# Carbamate kinase minibinder: reading the interface swap by swap

The surface covered here is a mixed one. Glycine-rich loops leave the target's backbone exposed, a cluster of lysines and arginines gives one side a strong positive charge, and a phenylalanine and a proline add small greasy spots. The target is bacterial carbamate kinase, and the binder is a 70-residue, three-helix minibinder. Nobody has measured binding for any of this: the structures and the outcomes alike are a model's predictions.

Target sequence: MAKIVVALGGNALQSKGKVSAADQKAVAKETAEKLVEVINQGHQLVIVHGNGPQVGNILLGQHSIASEAAPAMPLDTCGAMSQGSIGYWLQQALNNAFHKNNLNDQAVAIVTQTVVDEHDPKFLTPEKPIGPFYDSEAEAVKTSNGQDYIFREDSGRGWRRVVASPSPLEIVETKAIKALTDAGVTLIVAGGGGIPVIKRADGSYQGIEAVIDKDLSAALIAKHIGADRFIILTTVAAVKLGFGTPEETSLGVASSDDISRYIDEGQFGAGSMLPKVQAAQRFVTDSGNNAVIGELSDIEAIVAGRAGTIITP

Starting binder sequence: GEKMTEEDKAELKFLKKVYPSAPRDNKVLGEAMKKYIDKIEAGNFGESLKELKRMADKYLEEQDEADLDN

Predicted starting complex, target first:
């Protein structure tokens, strides 16, 4: 029996362009039916997931209808709302799949807070895009309604709000998460990377507006619970070297030292594969166990050690 | 060499809007795209335009998937 942390990518939660609750529930059902294979192979599952599309839609809705009587919720509260909706979809889908497979397991989503450093340099250089595309900077700035939002042109696709993405330092609910994993509960935690909070000098927590990278939070969860294995599920079957170029190749196995060399070569995109290989590297360095990056459709083979990019200490 | 159509010119204009982000985000891809931009500007555009478009399309697809993956 291995304790396995799985980080879920966006296509495990939503099909591109299909934004209704019904569409997202259907994707959650398909994802849950594949993830049950981890349980069928006798392993314990802990899930961390993203929220990019979902938190973007929540923010759009908040700003579209905001009034004095119903003010727009801030980003960290919208992140918390996304933990509720996505967590509900996933835990219901998993519990239905457990029942279908005659498993006595139970899935539970936990509202999860992630401590960040108030002085993290990333707050000075916000780069994480959220929300919709606008045709011009002027159009985007109008949506600020007096707020100090920052916008950036994104790859010729239009203008988007960018926010800070500070490093995760701690998971506030670690004690409860450990207790429930020790009891054999399938957990859904740190959705969207976790609700970003700072820790005050008096020990109290305060929300802060940011979006934490869910792959980095998943590695932190895996460290705190002593996971045996860490699997990042994304849209590619394997990590690529020379991505997009004629010399593109799939990476089968790479050590932590190989990953450092590839990062130094500039092989990985900062908004895409770089945080995944960094998260995997942190896990293998911390644990001495392997991590895997691959796609959900390969989950059975990944758990068997026969698919994905295997990252070793 | 080859003569660019008005459609080819519009395509190249769009691809040049994509290119500036690639070196920042993915150095290896950005350097490869630069190589083909240089060939096109030197007049060798046919196959180089096709290859540049393929690389830009893969880059943009990765950005779209990263948006979902976040």
């Amino acid at each position: 029996m291995a304790k396995i942390v799985v980080a879920l990518g966006g296509n495990a939660l939503q099909s591109k362009g299909k934004v209704s609750a019904a569409d997202q529930k259907a994707v959650a059902k398909e994802t849950a039916e594949k993830l049950v294979e981890v349980i069928n192979q006798g392993h314990q599952l802990v899930i961390v997931h993203g929220n990019g599309p979902q938190v973007g839609n929540i923010l759009l809705g908040q700003h579209s209808i905001a009034s004095e009587a119903a003010p727009a919720m801030p980003l960290d509260t919208c992140g918390a709302m996304s933990q509720g909706s996505i967590g509900y979809w996933l835990q219901q889908a998993l519990n239905n799949a457990f029942h279908k497979n005659n498993l006595n397991d139970q899935a539970v989503a936990i509202v999860t807070q992630t401590v960040v450093d108030e002085h993290d340099p990333k707050f000075l250089t916000p780069e994480k895009p959220i929300g919709p595309f606008y045709d011009s900077e002027a159009e985007a700035v109008k949506t600020s309604n007096g707020q100090d939002y920052i916008f950036r042109e994104d790859s010729g696709r239009g203008w988007r709000r960018v926010v800070a993405s500070p490093s995760p330092l701690e998971i506030v609910e670690t004690k409860a998460i450990k207790a429930l994993t020790d009891a054999g509960v399938t957990l859904i935690v740190a959705g969207g990377g976790g609700i970003p909070v700072i820790k005050r000098a008096d020990g109290s927590y305060q929300g802060i507006e940011a979006v934490i990278d869910k792959d980095l939070s998943a590695a932190l969860i895996a460290k705190h619970i002593g996971a045996d294995r860490f699997i990042i599920l994304t849209t590619v079957a394997a990590v690529k070297l020379g991505f997009g170029t004629p010399e593109e190749t799939s990476l089968g196995v790479a050590s932590s030292d190989d990953i450092s060399r590839y990062i130094d070569e500039g092989q990985f995109g900062a908004g895409s594969m770089l945080p995944k290989v960094q998260a995997a590297q942190r896990f293998v360095t911390d644990s001495g166990n392997n991590a895997v990056i691959g796609e959900l459709s390969d989950i059975e083979a990944i758990v068997a050690g026969r698919a994905g990019t295997i990252i070793t200490p | 060499g080859e003569k660019m159509t008005e459609e080819d010119k519009a395509e190249l204009k769009f691809l040049k809007k994509v290119y500036p982000s690639a070196p920042r985000d993915n150095k290896v891809l950005g350097e490869a795209m630069k190589k083909y931009i240089d060939k096109i500007e030197a007049g060798n555009f046919g196959e180089s335009l096709k290859e540049l478009k393929r690389m830009a399309d893969k880059y943009l697809e990765e950005q779209d998937e990263a948006d979902l993956d976040n």

In the starting design, helix 3 runs along the basic side. Binder D64, D67 and D69 form salt bridges there with target K16, R157, R160, K214 and K276. Binder D25, K27 and V28, where helix 1 turns into helix 2, pair backbone to backbone with target G266 and A270. Binder N70, at the C-terminal end, reaches target N51, G52 and K128. This design is the first reference, and each trial is compared with the best design so far.

## The F243 loop, P246 and the arginine strand

Trial 1 combines L29V in helix 2 with Y59P and E62R in helix 3. It scores far below the reference, which stays as it was. In the reference, L29 sits against target F243 and G244, Y59 hydrogen-bonds to S155, and E62 hydrogen-bonds to S272. The model settles on no trustworthy placement for the new side chains, so their contacts can't be read. Proline tends to break helices, so Y59P may be part of the problem, though the trial doesn't isolate it.

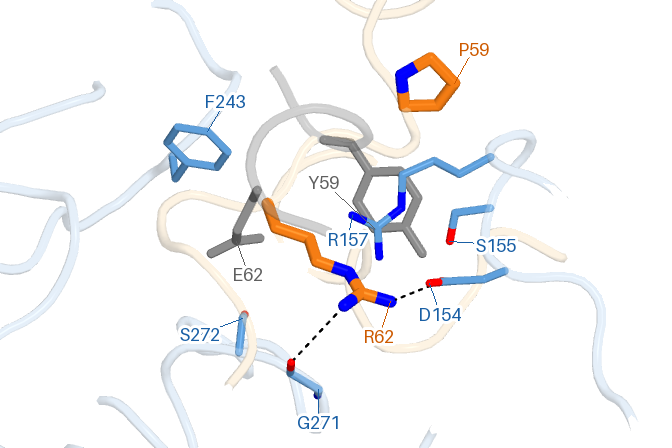
Close-up of E62R and Y59P near target D154, S155, R157, F243, G271 and S272, with the old side chains gray, the new ones orange and the target's residues blue. Each close-up shows one of several predicted models, with close polar atoms joined by dashes; the text counts only contacts that most of the models share.

Trial 2 brings F14Y and P20K in helix 1 and E51M in helix 3. It ranks better, so all three swaps carry forward into a new reference. E51 only grazes target P246, while M51 settles against it, a plausible gain since methionine is nonpolar and so is proline. Y14 gives up a faint touch on G156, which K17 now contacts instead, and residue 20 has no lasting contact before or after.

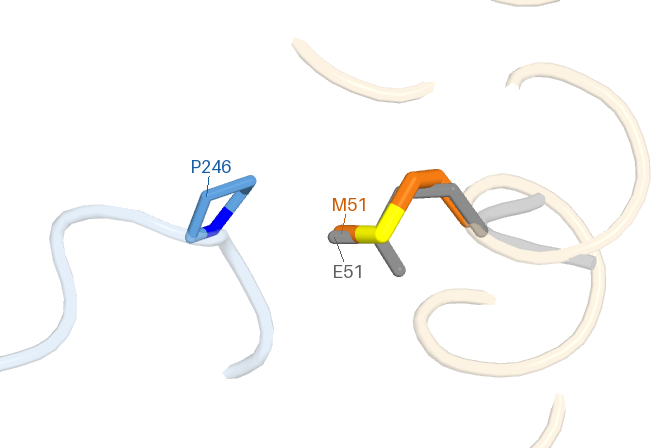
Close-up of E51M beside target P246.

Trial 3 tests A32L in helix 2 with L60R, E65Q and D67L in helix 3. Computed binding goes far down, and the reference stands. L32 still rests on target T245, and Q65 keeps both the hydrogen bond and the packing at T235. R60 trades side-chain packing on R157 for a backbone hydrogen bond to it. The clearest loss is at 67: aspartate bridges R157 and R160, whereas leucine merely lies against R160. An uncharged side chain facing two arginines probably costs something. D69 also loses its salt bridge with K214.

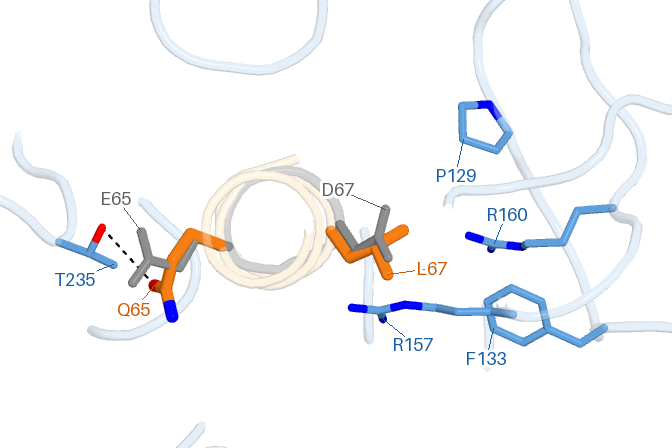
Close-up of D67L and E65Q near target P129, F133, R157, R160 and T235.

## The basic patch, the S155 corner and the C-terminal end

Trial 4 puts together D25A at the end of helix 1, L29F in helix 2, and D67G and D69N in helix 3. The combination is computed to be unfavorable, and nothing carries over. F29 keeps the contact with target G244, but A25 loses the backbone pairing with A270. G67 drops both arginine bridges. N69 still hydrogen-bonds to the backbone of G10, yet its salt bridges with K214 and K276 are gone. Losing two negative charges beside a basic patch is a likely cost, even though K17 gains a salt bridge with E153.

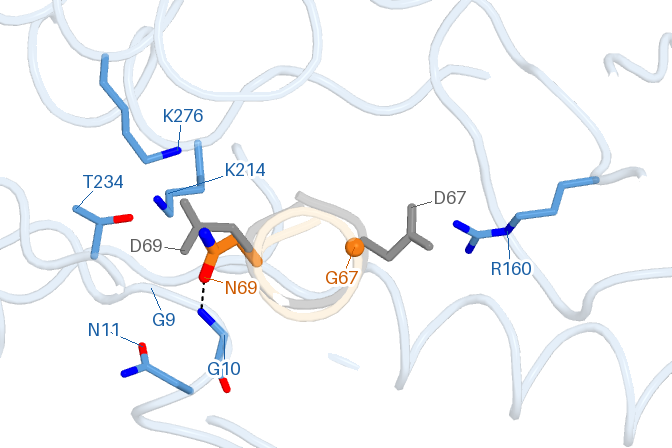
Close-up of D69N and D67G near target G9, G10, N11, R160, K214, T234 and K276.

Trial 5 has S21D in helix 1 and S48N, R54Y and K58R in helix 3. This set outperforms the reference in silico and replaces it, with all four swaps kept. S21 simply packs on target S155, whereas D21 hydrogen-bonds to both its side chain and its backbone. R58 keeps K58's packing on F243 and G244 and adds a salt bridge with E248. Those new polar contacts may outweigh what R54Y gives up, a hydrogen bond to the backbone of G244. Residue 48 has no steady contact either way.

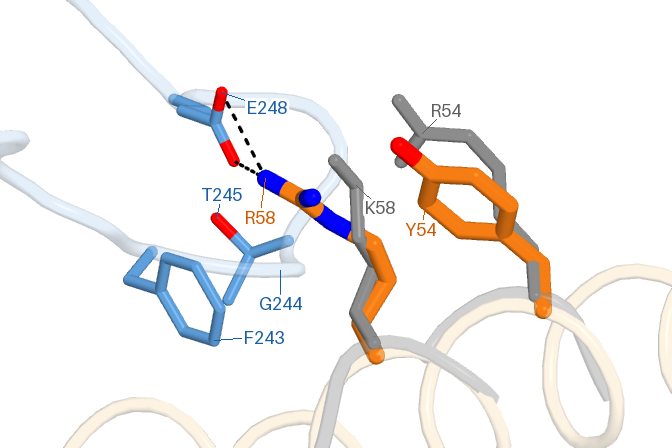
Close-up of K58R and R54Y near target F243, G244, T245 and E248.

Trial 6 joins K17N in helix 1, Q63D in helix 3 and N70V at the C-terminal end. It ranks worse, and the reference holds. N17 has only light contacts where K17 packed on target G156. D63 gains a salt bridge with R157, but D67 loses its own to the same arginine, and D63 also sits close to the like-charged D154. V70 keeps the backbone pairing with N51 and G52 but loses the side-chain hydrogen bonds to K128 and to the backbone of K214. Valine's side chain can't form hydrogen bonds, which may explain part of the drop.

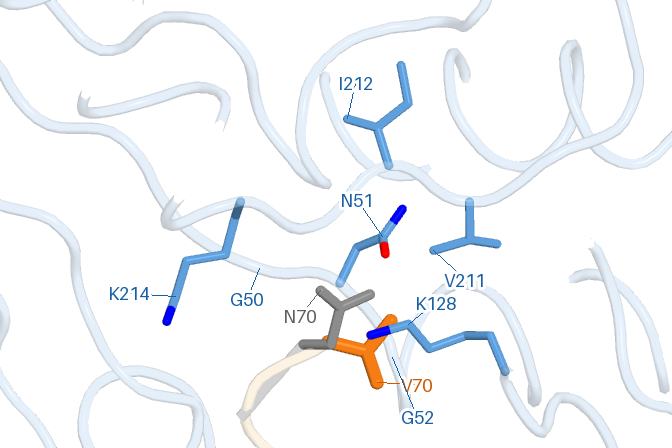
Close-up of N70V near target G50, N51, G52, K128, V211, I212 and K214.

## The A270 turn, the T235 spot and the proline pocket

Trial 7 features V18P and D25E in helix 1 with E62N and E65K in helix 3. It scores below the reference, so none of these stay. E25 holds the backbone pairing with target A270 and adds a hydrogen bond to the backbone of G271. N62 still packs on F243 but leaves S272, and K65 keeps its packing on T235 without the hydrogen bond. That lost bond is one possible cost. P18 touches S155 as faintly as V18 did.

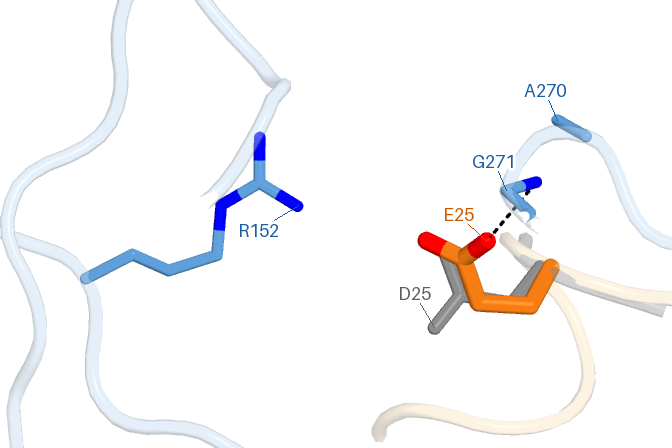
Close-up of D25E near target R152, A270 and G271.

Trial 8 carries D21V in helix 1, K39E in helix 2 and D67F in helix 3. The model prefers the reference, and the design underperforms in silico. V21 packs on target S155 but makes neither of D21's hydrogen bonds. F67 finds plenty of new company in G52, P53, P129, I130 and R160, at the price of both arginine bridges. That extra greasy contact apparently doesn't make up for the lost charge and polarity. Residue 39 has no steady contact in either form.

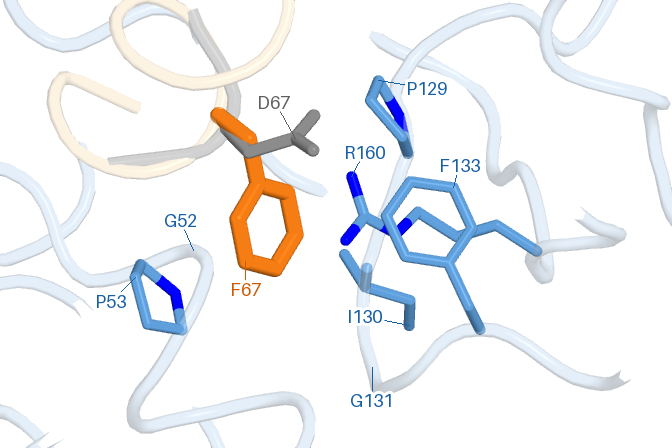
Close-up of D67F near target G52, P53, P129, I130, G131, F133 and R160.

Trial 9 includes D21S in helix 1, K27G in helix 2 and A66N in helix 3. Computed binding falls sharply, and the reference remains. S21 still hydrogen-bonds to the backbone of target S155 but not to its side chain. G27 pairs backbone to backbone with G266, and N66 packs on S272 just as A66 did. These changes look too small to explain so large a drop. Glycine makes helices more flexible, so K27G may contribute in a way the contacts don't show.

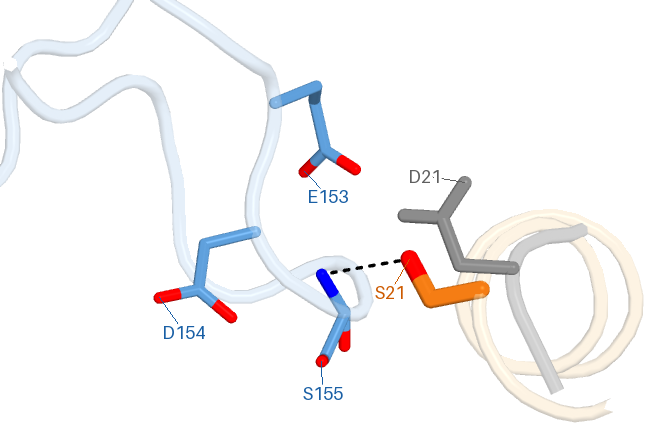
Close-up of D21S near target E153, D154 and S155.

## The E248 bridge and the chain end

Trial 10 pairs R58S and L60E in helix 3 with N70H at the chain end. It ranks far worse, leaving the reference in place. S58 touches only target F243, losing G244 and the salt bridge with E248; serine is short and uncharged, so it can't replace that bridge. E60 drops L60's packing on R157. H70 hydrogen-bonds to N51 and to the backbone of G52, and reaches V211, but the backbone pairing and the hydrogen bonds to K128 and K214 disappear.

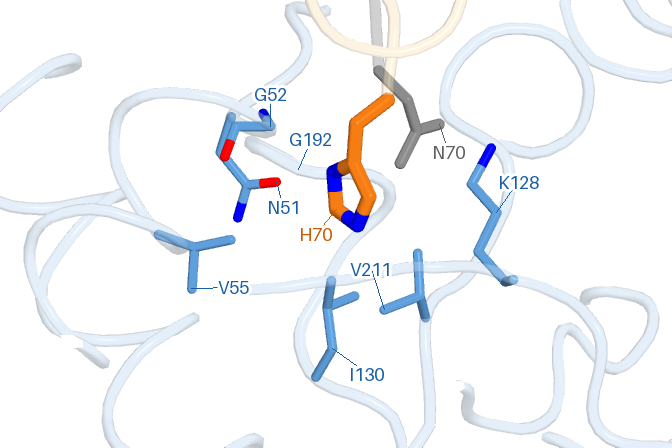
Close-up of N70H near target N51, G52, V55, K128, I130, G192 and V211.

Trial 11 mixes Y14F and D21S in helix 1 with R58K in helix 3. This one is computed to be unfavorable, and the reference is unchanged. F14 gains packing on target G156. S21 packs on S155 with no hydrogen bond this time, and K58 keeps F243 and G244 but not the salt bridge with E248. The loss of polar contacts at both places is a reasonable explanation, although the trial can't divide the blame.

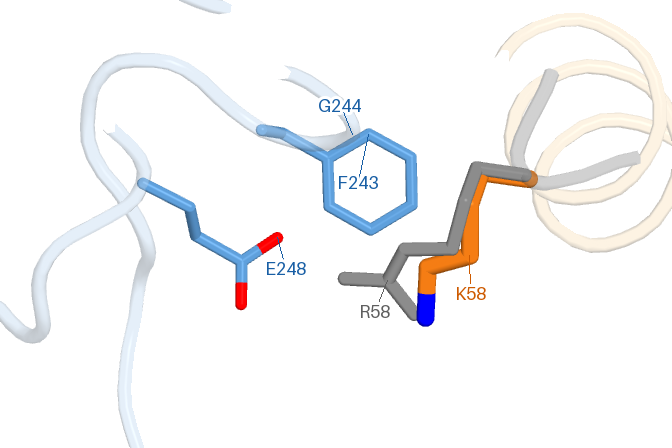
Close-up of R58K near target F243, G244 and E248.

Trial 12 assembles V18H in helix 1, V28P in helix 2, M51V in helix 3 and N70V at the end. It lands far below the reference, which is kept. H18 gains a hydrogen bond to the backbone of target S155. P28 loses the backbone pairing with G266, V51 only skims P246, and V70 again lacks the side-chain hydrogen bonds to K128 and K214. Nearby, D25 shifts its backbone pairing from A270 to G269. Proline is a poor fit for a backbone-paired position, so V28P is a plausible contributor.

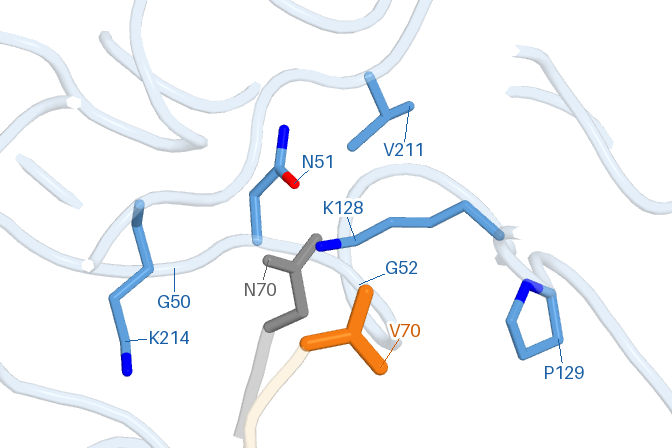
Close-up of N70V near target G50, N51, G52, K128, P129, V211 and K214.

Trial 13 stacks L29S in helix 2, L60E and D69Y in helix 3, and N70Y at the end. Predicted binding is far weaker, and the reference survives. The whole binder shifts on the target, so no single contact tells the story. S29 swaps its packing for a hydrogen bond to the backbone of F243, and E60 has no lasting contact. Y69 packs on R160 instead of bridging K214 and K276, and Y70 rests on P53, away from N51 and G52. Replacing a charged aspartate with a bulky neutral tyrosine probably hurts beside the lysines.

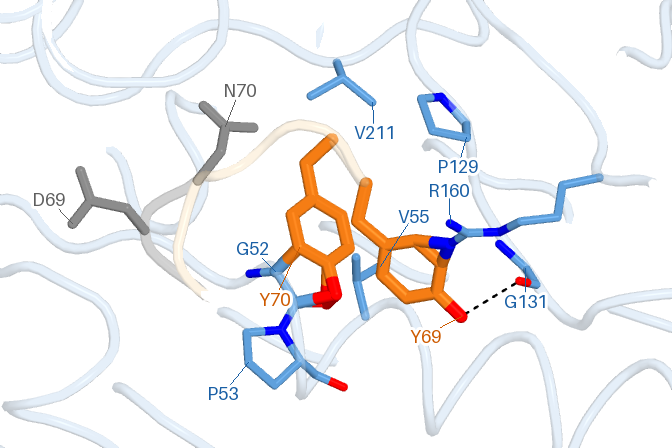
Close-up of N70Y and D69Y near target G52, P53, V55, P129, G131, R160 and V211, with the old binder laid onto the new pose.

Trial 14 groups P23A in helix 1, K34Q in helix 2 and E62A in helix 3. It ranks better than the reference and takes its place, with all three swaps kept. A62 still packs on target F243 but gives up both the packing and the hydrogen bond at S272. Residues 23 and 34 have no steady contact before or after. D21 now packs on S155 and D25 on G269, while L60 leaves R157 and Y59 loses its hydrogen bond to S155. The contacts don't clearly account for the gain; alanine favors helices, so P23A and E62A may steady the binder itself.

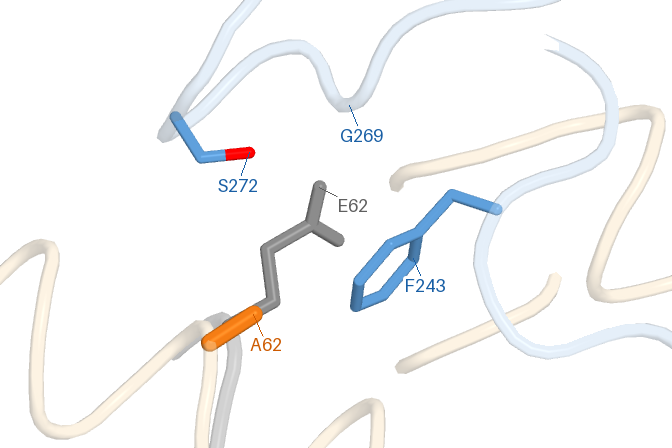
Close-up of E62A near target F243, G269 and S272.

That last reference is the best design overall, and it is computed to be far better than the start. It carries F14Y, P20K, S21D, P23A, K34Q, S48N, E51M, R54Y, K58R and E62A.

Final binder sequence: GEKMTEEDKAELKYLKKVYKDAARDNKVLGEAMQKYIDKIEAGNFGENLKMLKYMADRYLEAQDEADLDN

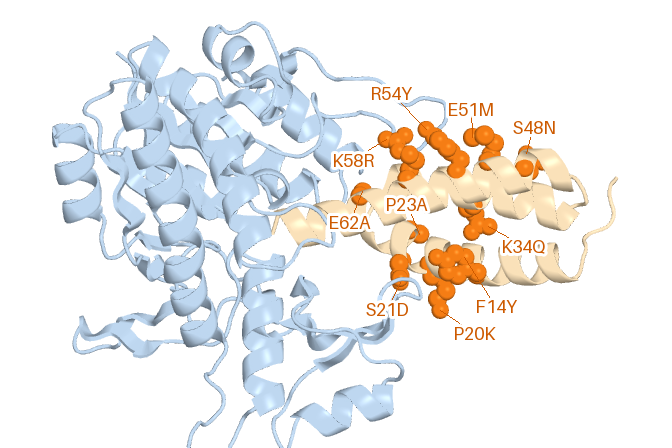
The whole final complex, with the target in pale blue, the binder in pale orange and the side chains that differ from the start as orange spheres.

## What this target wants from a binder

The predictions favor acid on the part of helix 3 that faces the basic patch. Binder D67 (target R157 and R160) and D69 (K214 and K276) stay aspartate in the best design, and every trial that replaced either one ranked worse. D64, never swapped, bridges K16 and R157. At 65, glutamate at T235 also stays, though the swaps there always came with others.

Around the loops, the predictions favor aspartate at 21 for S155, arginine at 58 for F243, G244 and E248, and methionine at 51 for P246. Leucine at 29 suits the F243 and G244 spot better than anything tried, again with company in every trial. Position 62 seems not to need its hydrogen bond to S272, since alanine is part of the best design. The turn from D25 to V28 should keep its backbone pairing with G266 and A270, and N70 is best left as asparagine near N51, G52 and K128.

What to avoid, on this evidence, is neutral or greasy side chains in place of the aspartates at 67 and 69, and new prolines within the helices. Because every trial changed several residues at once, these are leanings rather than proven rules for single positions.